# Reading a nanobody interface, swap by swap

The target is a lipocalin-like protein from Sphingobacterium.

Target sequence: MNLYRLIILVFSVLLLSSHAQQNPIHKKWKLVAEEITYFNFDNTRYEESRDRLDSIKNETVLFLPNGSFKSSDGDGSYKIIKDSVHLFLNGSTVSLKYELKNSKLVMERHIKESRFIIRSKLYLE

Starting nanobody, numbered sequentially like the target: QLQLVESGGGLVQAGGSMRLSCAASRNISRFEVGWHRQAPGKQRELVAKIYYEVINYADSVKGRFTISRDNTKNTVYLQMNSLKVEDTAVYYCAALSEWVGRQYWGQGTQVTVSS

Backbone model:
Amino acid sequence: MNLYRLIILVFSVLLLSSHAQQNPIHKKWKLVAEEITYFNFDNTRYEESRDRLDSIKNETVLFLPNGSFKSSDGDGSYKIIKDSVHLFLNGSTVSLKYELKNSKLVMERHIKESRFIIRSKLYLE
Amino acid sequence: QLQLVESGGGLVQAGGSMRLSCAASRNISRFEVGWHRQAPGKQRELVAKIYYEVINYADSVKGRFTISRDNTKNTVYLQMNSLKVEDTAVYYCAALSEWVGRQYWGQGTQVTVSS
């Protein structure tokens, strides 16, 4: 019976694919540091003496599979599109590029000001 | 939640100096933090704000007031120099989280400048 075995194989592959597609971002993350750097609009470094690496303690963010997040700053909703996490809040969106590697999460955003761009990188584990 | 506690207010003679502190219950480096003031019979107005290294002042305090932050103490300061009677107000610390669009306020500290 090739059809029955094929159906079982296809179902098993779908189950494996579902587990392999599980997004590891769906957990509680501890914020550990923020790196702050500044750029000119041409993406060259702006006044490197302003750079900071700040430790963060007692702050967490939980990304739930249902599209909600819970954080020390408050709760809201999110979506993941490609390599970005989009936080939705009061009609506004905050977007962060993210990278997951070795059970660590890095979230990055760029804040355009009148004279420079601020890059904020959040390190989470 | 975020709690903000102001301190350092009081009575000062015109021409004098005073430093206000806003102690946060946790890290506020990602917040826009500012000082607002409300004089009797007036609307509350922004005095100064800091967001990362970006600082803005109200025109009435430029050159006299300096906002600063100590991330290791979760504290934001307002150094007020060359005080005028017109600076008399209740000063409030406020912090805005852009992640959740929530603004948190302290309870305020009175600054009274006598001539």

All structures and binding effects described here are computed predictions, and none has been measured.

## Trial 1: V100Y

The starting nanobody is our first template. Its V100, in the CDR3 loop, rests against target F69, D73, G74 and L89, with a backbone hydrogen bond to N90. Does V100Y compromise recognition of the target?

Prediction: No, recognition is about the same, and the template keeps valine.

Tyrosine keeps the same packing partners and hydrogen-bonds to target S71 instead of N90. Meanwhile, binder R30 loses its salt bridge to target D73, so gains and losses may cancel.

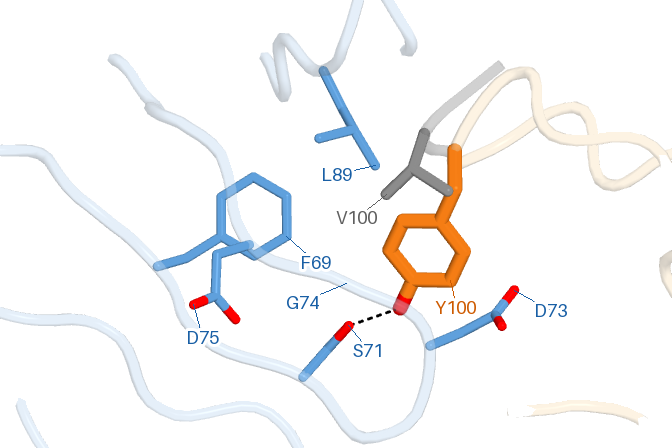
V100Y, with the old side chain gray, the new one orange and target residues including F69, S71, D73 and L89 blue. Dashes in these pictures mark polar contacts in a single prediction; a bond that most other predictions lack is treated as absent in the text.

## Trial 2: R30K

Binder R30, in CDR1, forms salt bridges with target E59 and D73 and touches L122. Weaker or stronger: the binder with R30K?

Prediction: Stronger. R30K enters the template.

Lysine keeps both bridges but leaves L122, while binder W99 gains contact with target S71 and a hydrogen bond to D73. A slimmer positive group may satisfy this acidic patch while letting the tryptophan settle better.

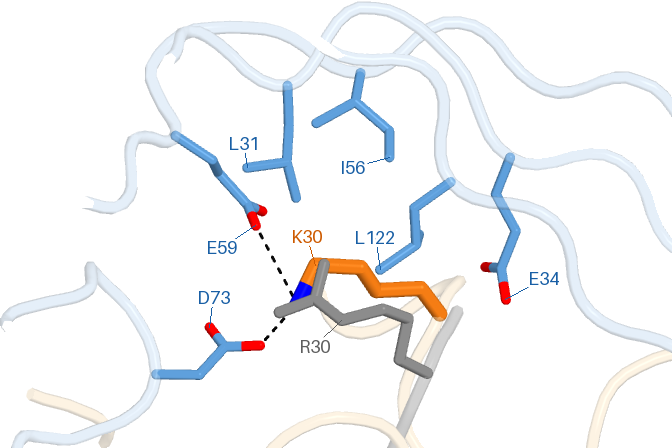
R30K beside target E59, D73 and L122.

## Trial 3: R26K+Y51F+Y52N+R102Q

In CDR1, binder R26 pairs with target E59 and D73 and bonds to the S72 backbone. In CDR2, Y51 touches target I111 and I118, while Y52 hydrogen-bonds to target E34 and touches I36. In CDR3, R102 meets target L89. True or false: the R26K+Y51F+Y52N+R102Q variant would outperform the template in binding.

Prediction: False, the two would roughly tie. The template stands.

Binder K26 and F51 preserve their predecessors' contacts. N52 trades target E34 for a hydrogen bond to target R52, and Q102 adds contact with target D73. A largely preserved interface fits the tie, though individual effects could offset one another.

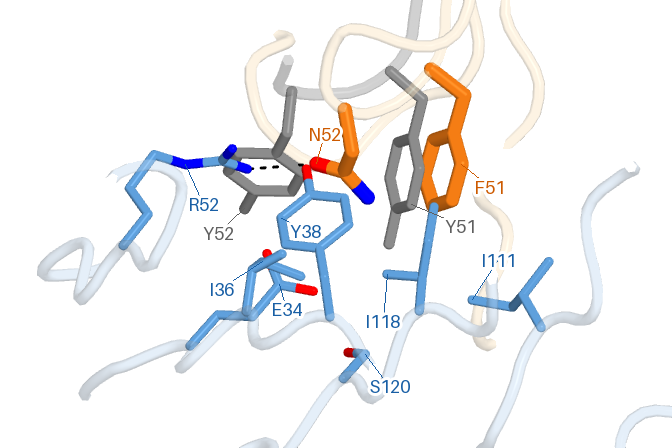
Y51F+Y52N among target E34, I36, R52, I111 and I118.

## Trial 4: R102I

Binder R102 lays its long side chain against target L89. Does swapping it for hydrophobic isoleucine compromise recognition?

Prediction: Yes, recognition is severely compromised. Arginine stays.

Isoleucine only grazes target D73, L89 and N90, and binder W99 loses contact with target V61 and S71. The short, branched side chain may lack the reach this position needs, unsettling the rest of CDR3.

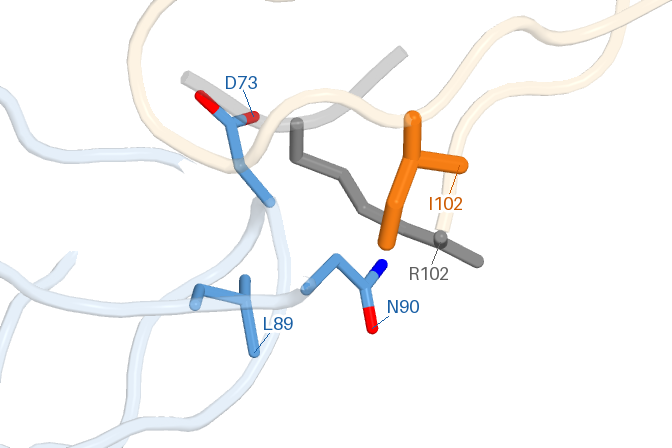
R102I near target D73, L89 and N90.

## Trial 5: V54I

Binder V54, in CDR2, sits against target E113 and F116. Isoleucine lengthens it by one carbon. Weaker or stronger: the binder with V54I?

Prediction: Much weaker. The template keeps valine.

Isoleucine touches the same residues, so its own contacts do not explain the drop. Elsewhere, binder F31 leaves target D73 and binder W99 leaves target S71, hinting that the added bulk alters how the loops sit.

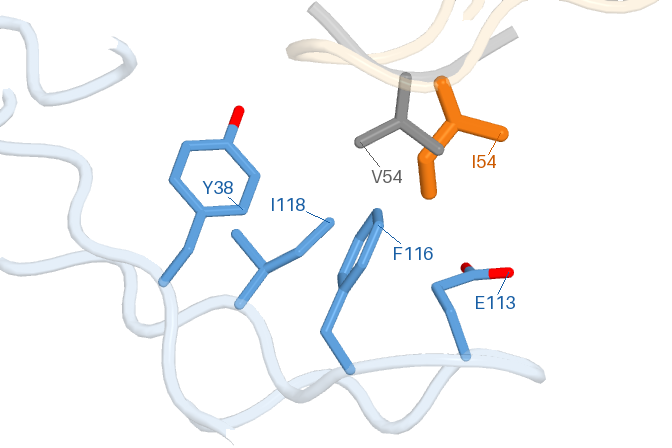
V54I beside target E113 and F116.

## Trial 6: W99Y

Binder W99, in CDR3, nestles among target V61, S71, L87, M107 and L122 and hydrogen-bonds to D73. True or false: the W99Y variant would bind better than the template.

Prediction: False, it would underperform. Tryptophan stays.

Tyrosine keeps target L87 and L122 and reaches V94, L96 and R109, but gives up the other contacts, including the hydrogen bond. Tryptophan's larger ring system probably fills this mostly hydrophobic pocket better while offering its NH group to the aspartate.

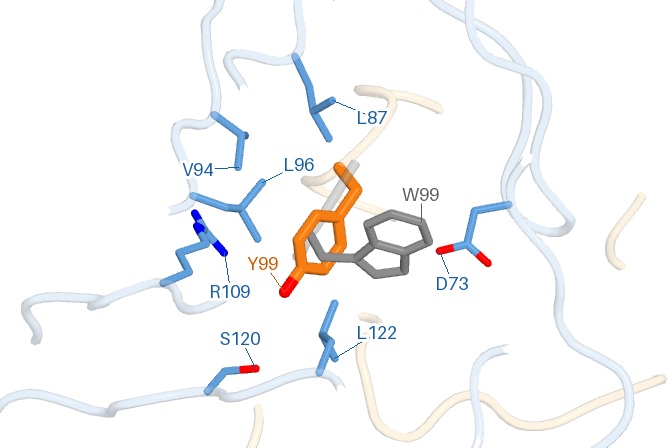
W99Y among target D73, L87, V94, L96, R109 and L122.

## Trial 7: F31I

Binder F31, in CDR1, leans on target D73. Does F31I, which keeps the position hydrophobic, compromise recognition?

Prediction: Yes, and by a wide margin. The template is unchanged.

The variant cannot be placed reliably on the target, so there are no new contacts to interpret. Branching next to the backbone might disturb the loop, but that is conjecture.

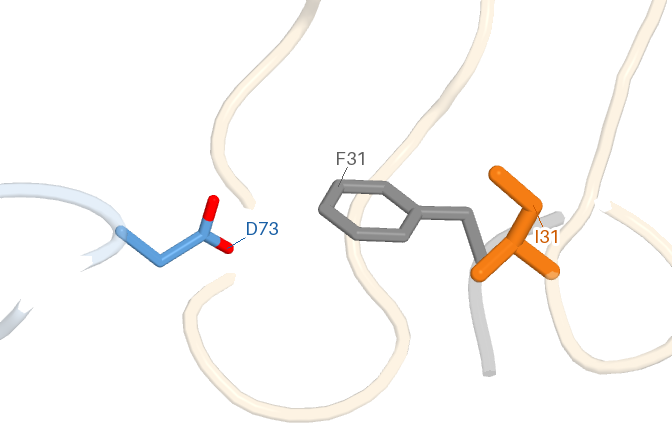
F31I with target D73.

## Trial 8: E98Y

Binder E98, in CDR3, holds target R109 through a salt bridge and a backbone hydrogen bond. Weaker or stronger: the binder with E98Y?

Prediction: Stronger. E98Y joins R30K in the template.

Tyrosine gives up the salt bridge, keeps the backbone bond and lies against target R109 and I111. Aromatic rings pack well against arginine, and charged groups are costly to pull out of water, so the bridge may have been worth less than it looked.

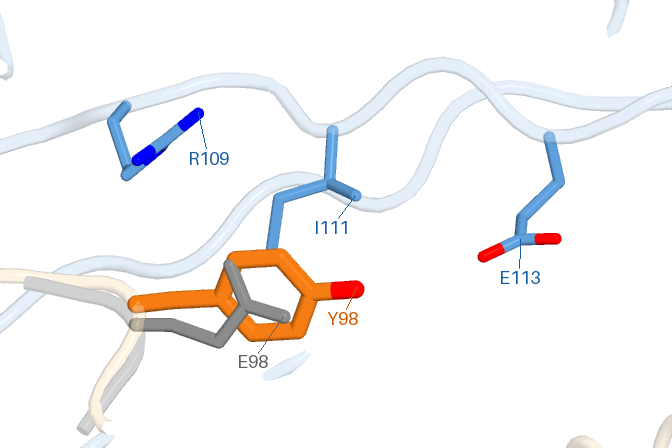
E98Y beside target R109, I111 and E113.

## Trial 9: G101S

Binder G101, in CDR3, hydrogen-bonds through its backbone to target S92. True or false: the G101S variant would outperform the template.

Prediction: False, it would bind less well. Glycine stays.

The bond disappears, and serine merely brushes target S92 and V94. Glycine permits backbone angles that other residues resist, and the loop may need that freedom to make the bond.

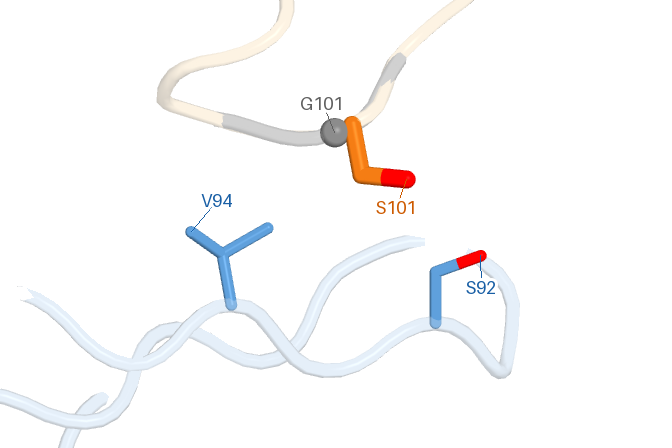
G101S near target S92 and V94.

## Trial 10: S97A

Binder S97, in CDR3, touches target D73 and hydrogen-bonds to it. Does removing its hydroxyl with S97A compromise recognition?

Prediction: Yes, recognition is compromised. The template retains serine.

Alanine still touches D73 but cannot make the bond, and binder W99 stops packing against that same target residue. In this template, the hydroxyl appears to help organize the contacts around the aspartate.

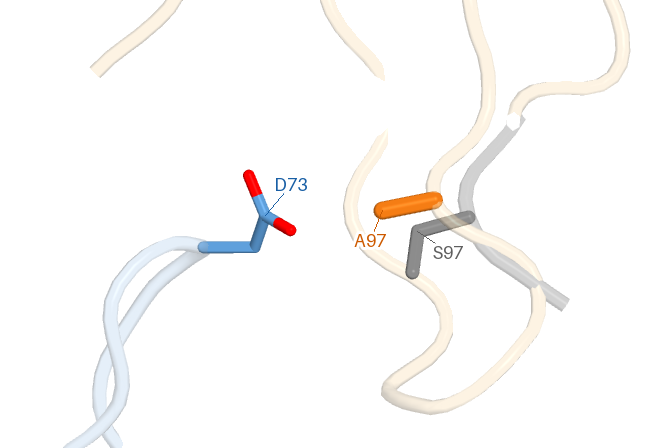
S97A beside target D73.

## Trial 11: F31R+S97N+W99P+V100A

Binder F31, S97, W99 and V100 all contact target D73. W99 also fills the hydrophobic pocket, and V100 touches target F69. Weaker or stronger: the binder with F31R+S97N+W99P+V100A?

Prediction: Far weaker. None of these swaps is kept.

No dependable bound arrangement emerges. Proline and alanine remove much of CDR3's hydrophobic bulk, and proline constrains the backbone. Both are plausible causes, but no single swap can be blamed.

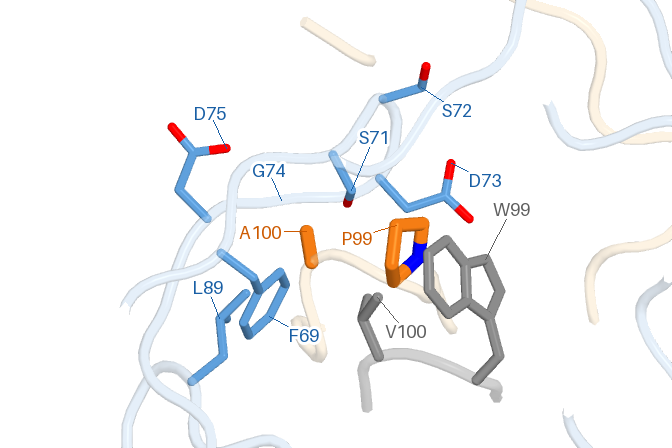
W99P+V100A, with the variant overlaid on the template's pose, near target F69, S71, D73 and L89.

## Trial 12: F31D

This swap replaces the ring of binder F31, which rests on target D73, with a small acidic group. True or false: the F31D variant would outperform the template.

Prediction: False, it would underperform. The template stands.

Binder D31 puts a negative charge close to target D73, and the nanobody shifts. Binder K30 loses its salt bridge to target D73, and binder R26 its bridge to target E59. Repulsion may drive the shift in this particular template.

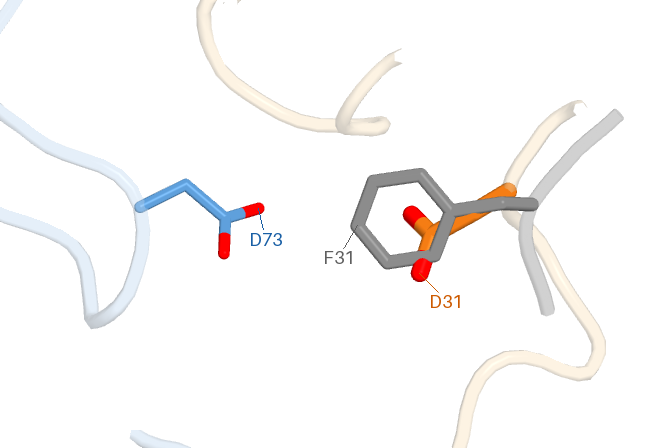
F31D beside target D73.

## Trial 13: I28V+K30R+S97P+Y98H

Binder I28, in CDR1, has no lasting target contact, while K30 pairs with target E59 and D73. Binder S97 bonds to target D73, and Y98 lies against target R109 and I111. Does I28V+K30R+S97P+Y98H compromise recognition?

Prediction: Yes, recognition suffers, and the set is dropped.

Binder V28 remains uninvolved, and R30 bridges target E34 and E59 instead of D73 and E59. Proline loses serine's hydrogen bond, while histidine keeps only the backbone bond to target R109. Any of these losses could contribute.

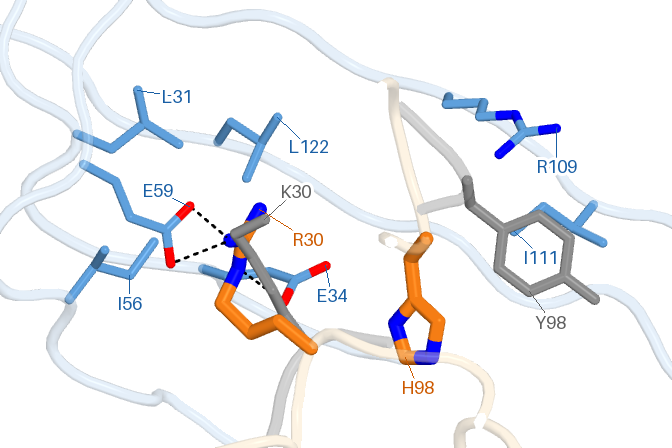
K30R+Y98H among target E34, I56, E59, R109 and I111.

## Trial 14: Y52L

Binder Y52, in CDR2, touches target E34 and I36 and hydrogen-bonds to E34. Weaker or stronger: the binder with Y52L?

Prediction: Much weaker. Leucine is not adopted.

It contacts target I36 and I118, but its side chain cannot hydrogen-bond. With charged target residues nearby, this position may be poorly served by a purely hydrophobic group.

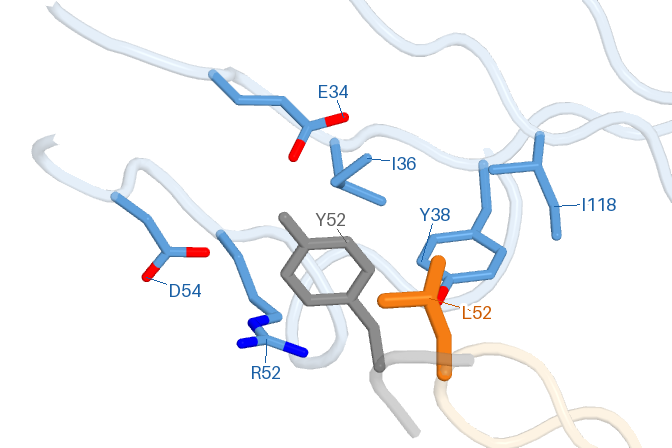
Y52L among target E34, I36, R52 and I118.

## Trial 15: F31D+Y52Q+S97A+Y98Q

Binder F31 and S97 both contact target D73. Binder Y52 engages target E34 and I36, and binder Y98 engages target R109 and I111. True or false: the F31D+Y52Q+S97A+Y98Q variant would outperform the template.

Prediction: True, it would bind better. All four swaps enter the template.

Binder Q52 touches target I36, and Q98 hydrogen-bonds to target R109. Binder A97 rests on target D73, with the like charge of binder D31 close by. Elsewhere, binder E53 gains a salt bridge to target R50, and V100 gains packing against target L87 and L89.

F31D and S97A are each predicted to hurt alone, yet this combination improves on the template. Smaller side chains may let the loops settle differently, but the credit belongs to the set.

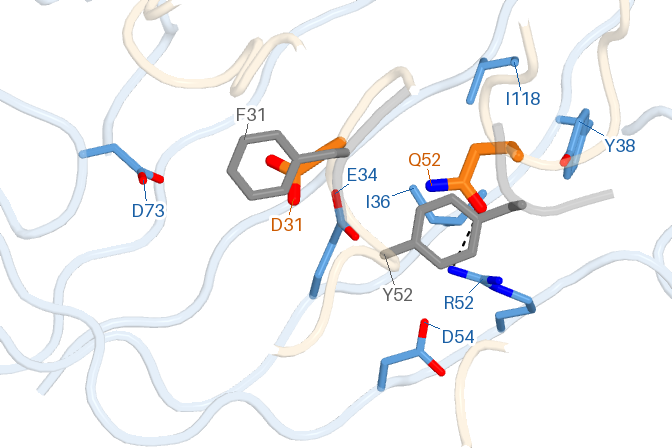
F31D+Y52Q with target E34, I36 and D73.

## Trial 16: S29T

Binder S29, in CDR1, only skims target E34 and D54. Does adding a methyl group with S29T compromise recognition?

Prediction: No, recognition is essentially unaffected. Serine stays.

Threonine makes firmer contact with target D54, but a little extra packing against a charged residue probably offers little reward.

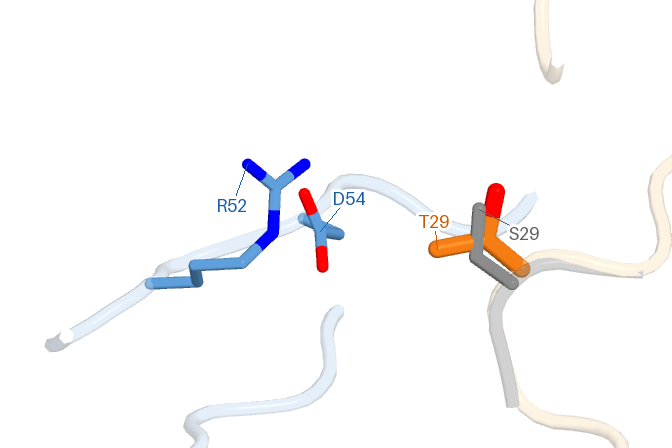
S29T near target R52 and D54.

## Trial 17: A97Y

Binder A97 places its small methyl group against target D73. Weaker or stronger: the binder with A97Y?

Prediction: Far weaker. The template keeps alanine.

Tyrosine still touches target D73 and adds a hydrogen bond to E59. However, binder K30 loses its salt bridge to target D73, and binder W99 leaves target S71. The ring probably crowds a network worth more than the new bond.

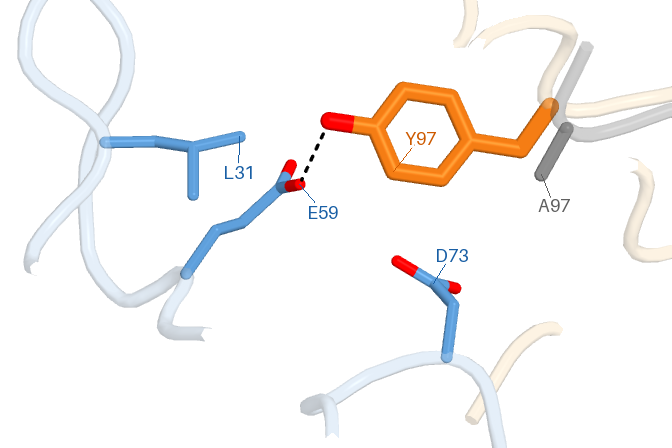
A97Y among target L31, E59 and D73.

## Trial 18: E53Q

Binder E53, in CDR2, forms a salt bridge with target R50. True or false: the variant with the uncharged E53Q swap would outperform the template.

Prediction: False, the two would be about level. Glutamate stays.

Glutamine hydrogen-bonds to target R50 and rests against it, apparently making up for the lost charge pair.

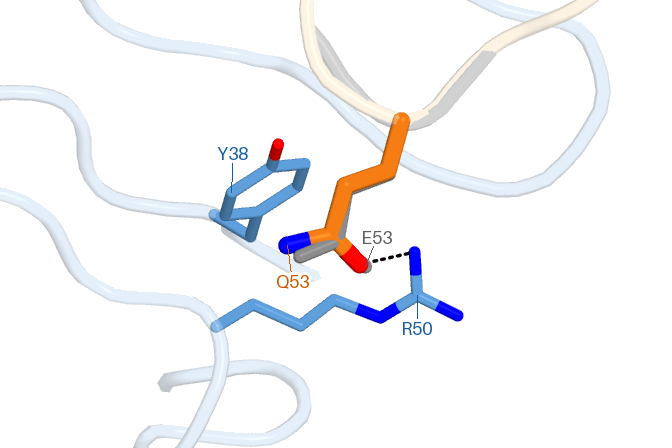
E53Q beside target Y38 and R50.

## What this target wants from a binder

The best design is the template from trial 15. It carries R30K+F31D+Y52Q+S97A+E98Q relative to the start and is predicted to bind far better, with a confidently modelled interface.

Final sequence: QLQLVESGGGLVQAGGSMRLSCAASRNISKDEVGWHRQAPGKQRELVAKIYQEVINYADSVKGRFTISRDNTKNTVYLQMNSLKVEDTAVYYCAALAQWVGRQYWGQGTQVTVSS

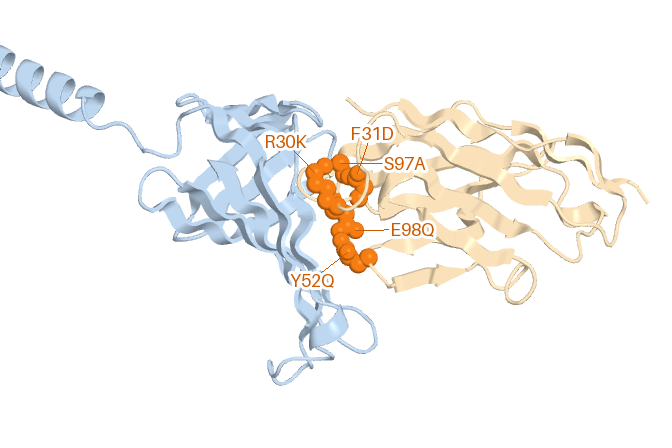
The whole final complex, with the target pale blue, the binder pale orange and side chains that differ from the start as orange spheres.

The predictions favor a CDR3 that fills the target's hydrophobic pocket. Binder W99 reaches target L31, V61, M107 and L122, while V100 covers target F69, L87 and L89. Glycine at binder position 101 and a long side chain at 102 appear to support that fit. Position 98 needs to engage target R109, but does not need a negative charge to do so.

Target D73 is the polar hub, taking salt bridges from binder R26 and K30 and hydrogen bonds from binder W99 and Y104. Around it, the predictions favor lysine over arginine at 30 and a small residue at 97. In CDR2, they favor a side chain capable of hydrogen bonding at 52, glutamate or glutamine at 53, and valine at 54.

They argue against isoleucine at binder positions 31, 54 and 102, leucine at 52, tyrosine at 97 or 99, and serine at 101. Binder D31 and A97 are favored only together and alongside Q52 and Q98, so those four are best carried as a set.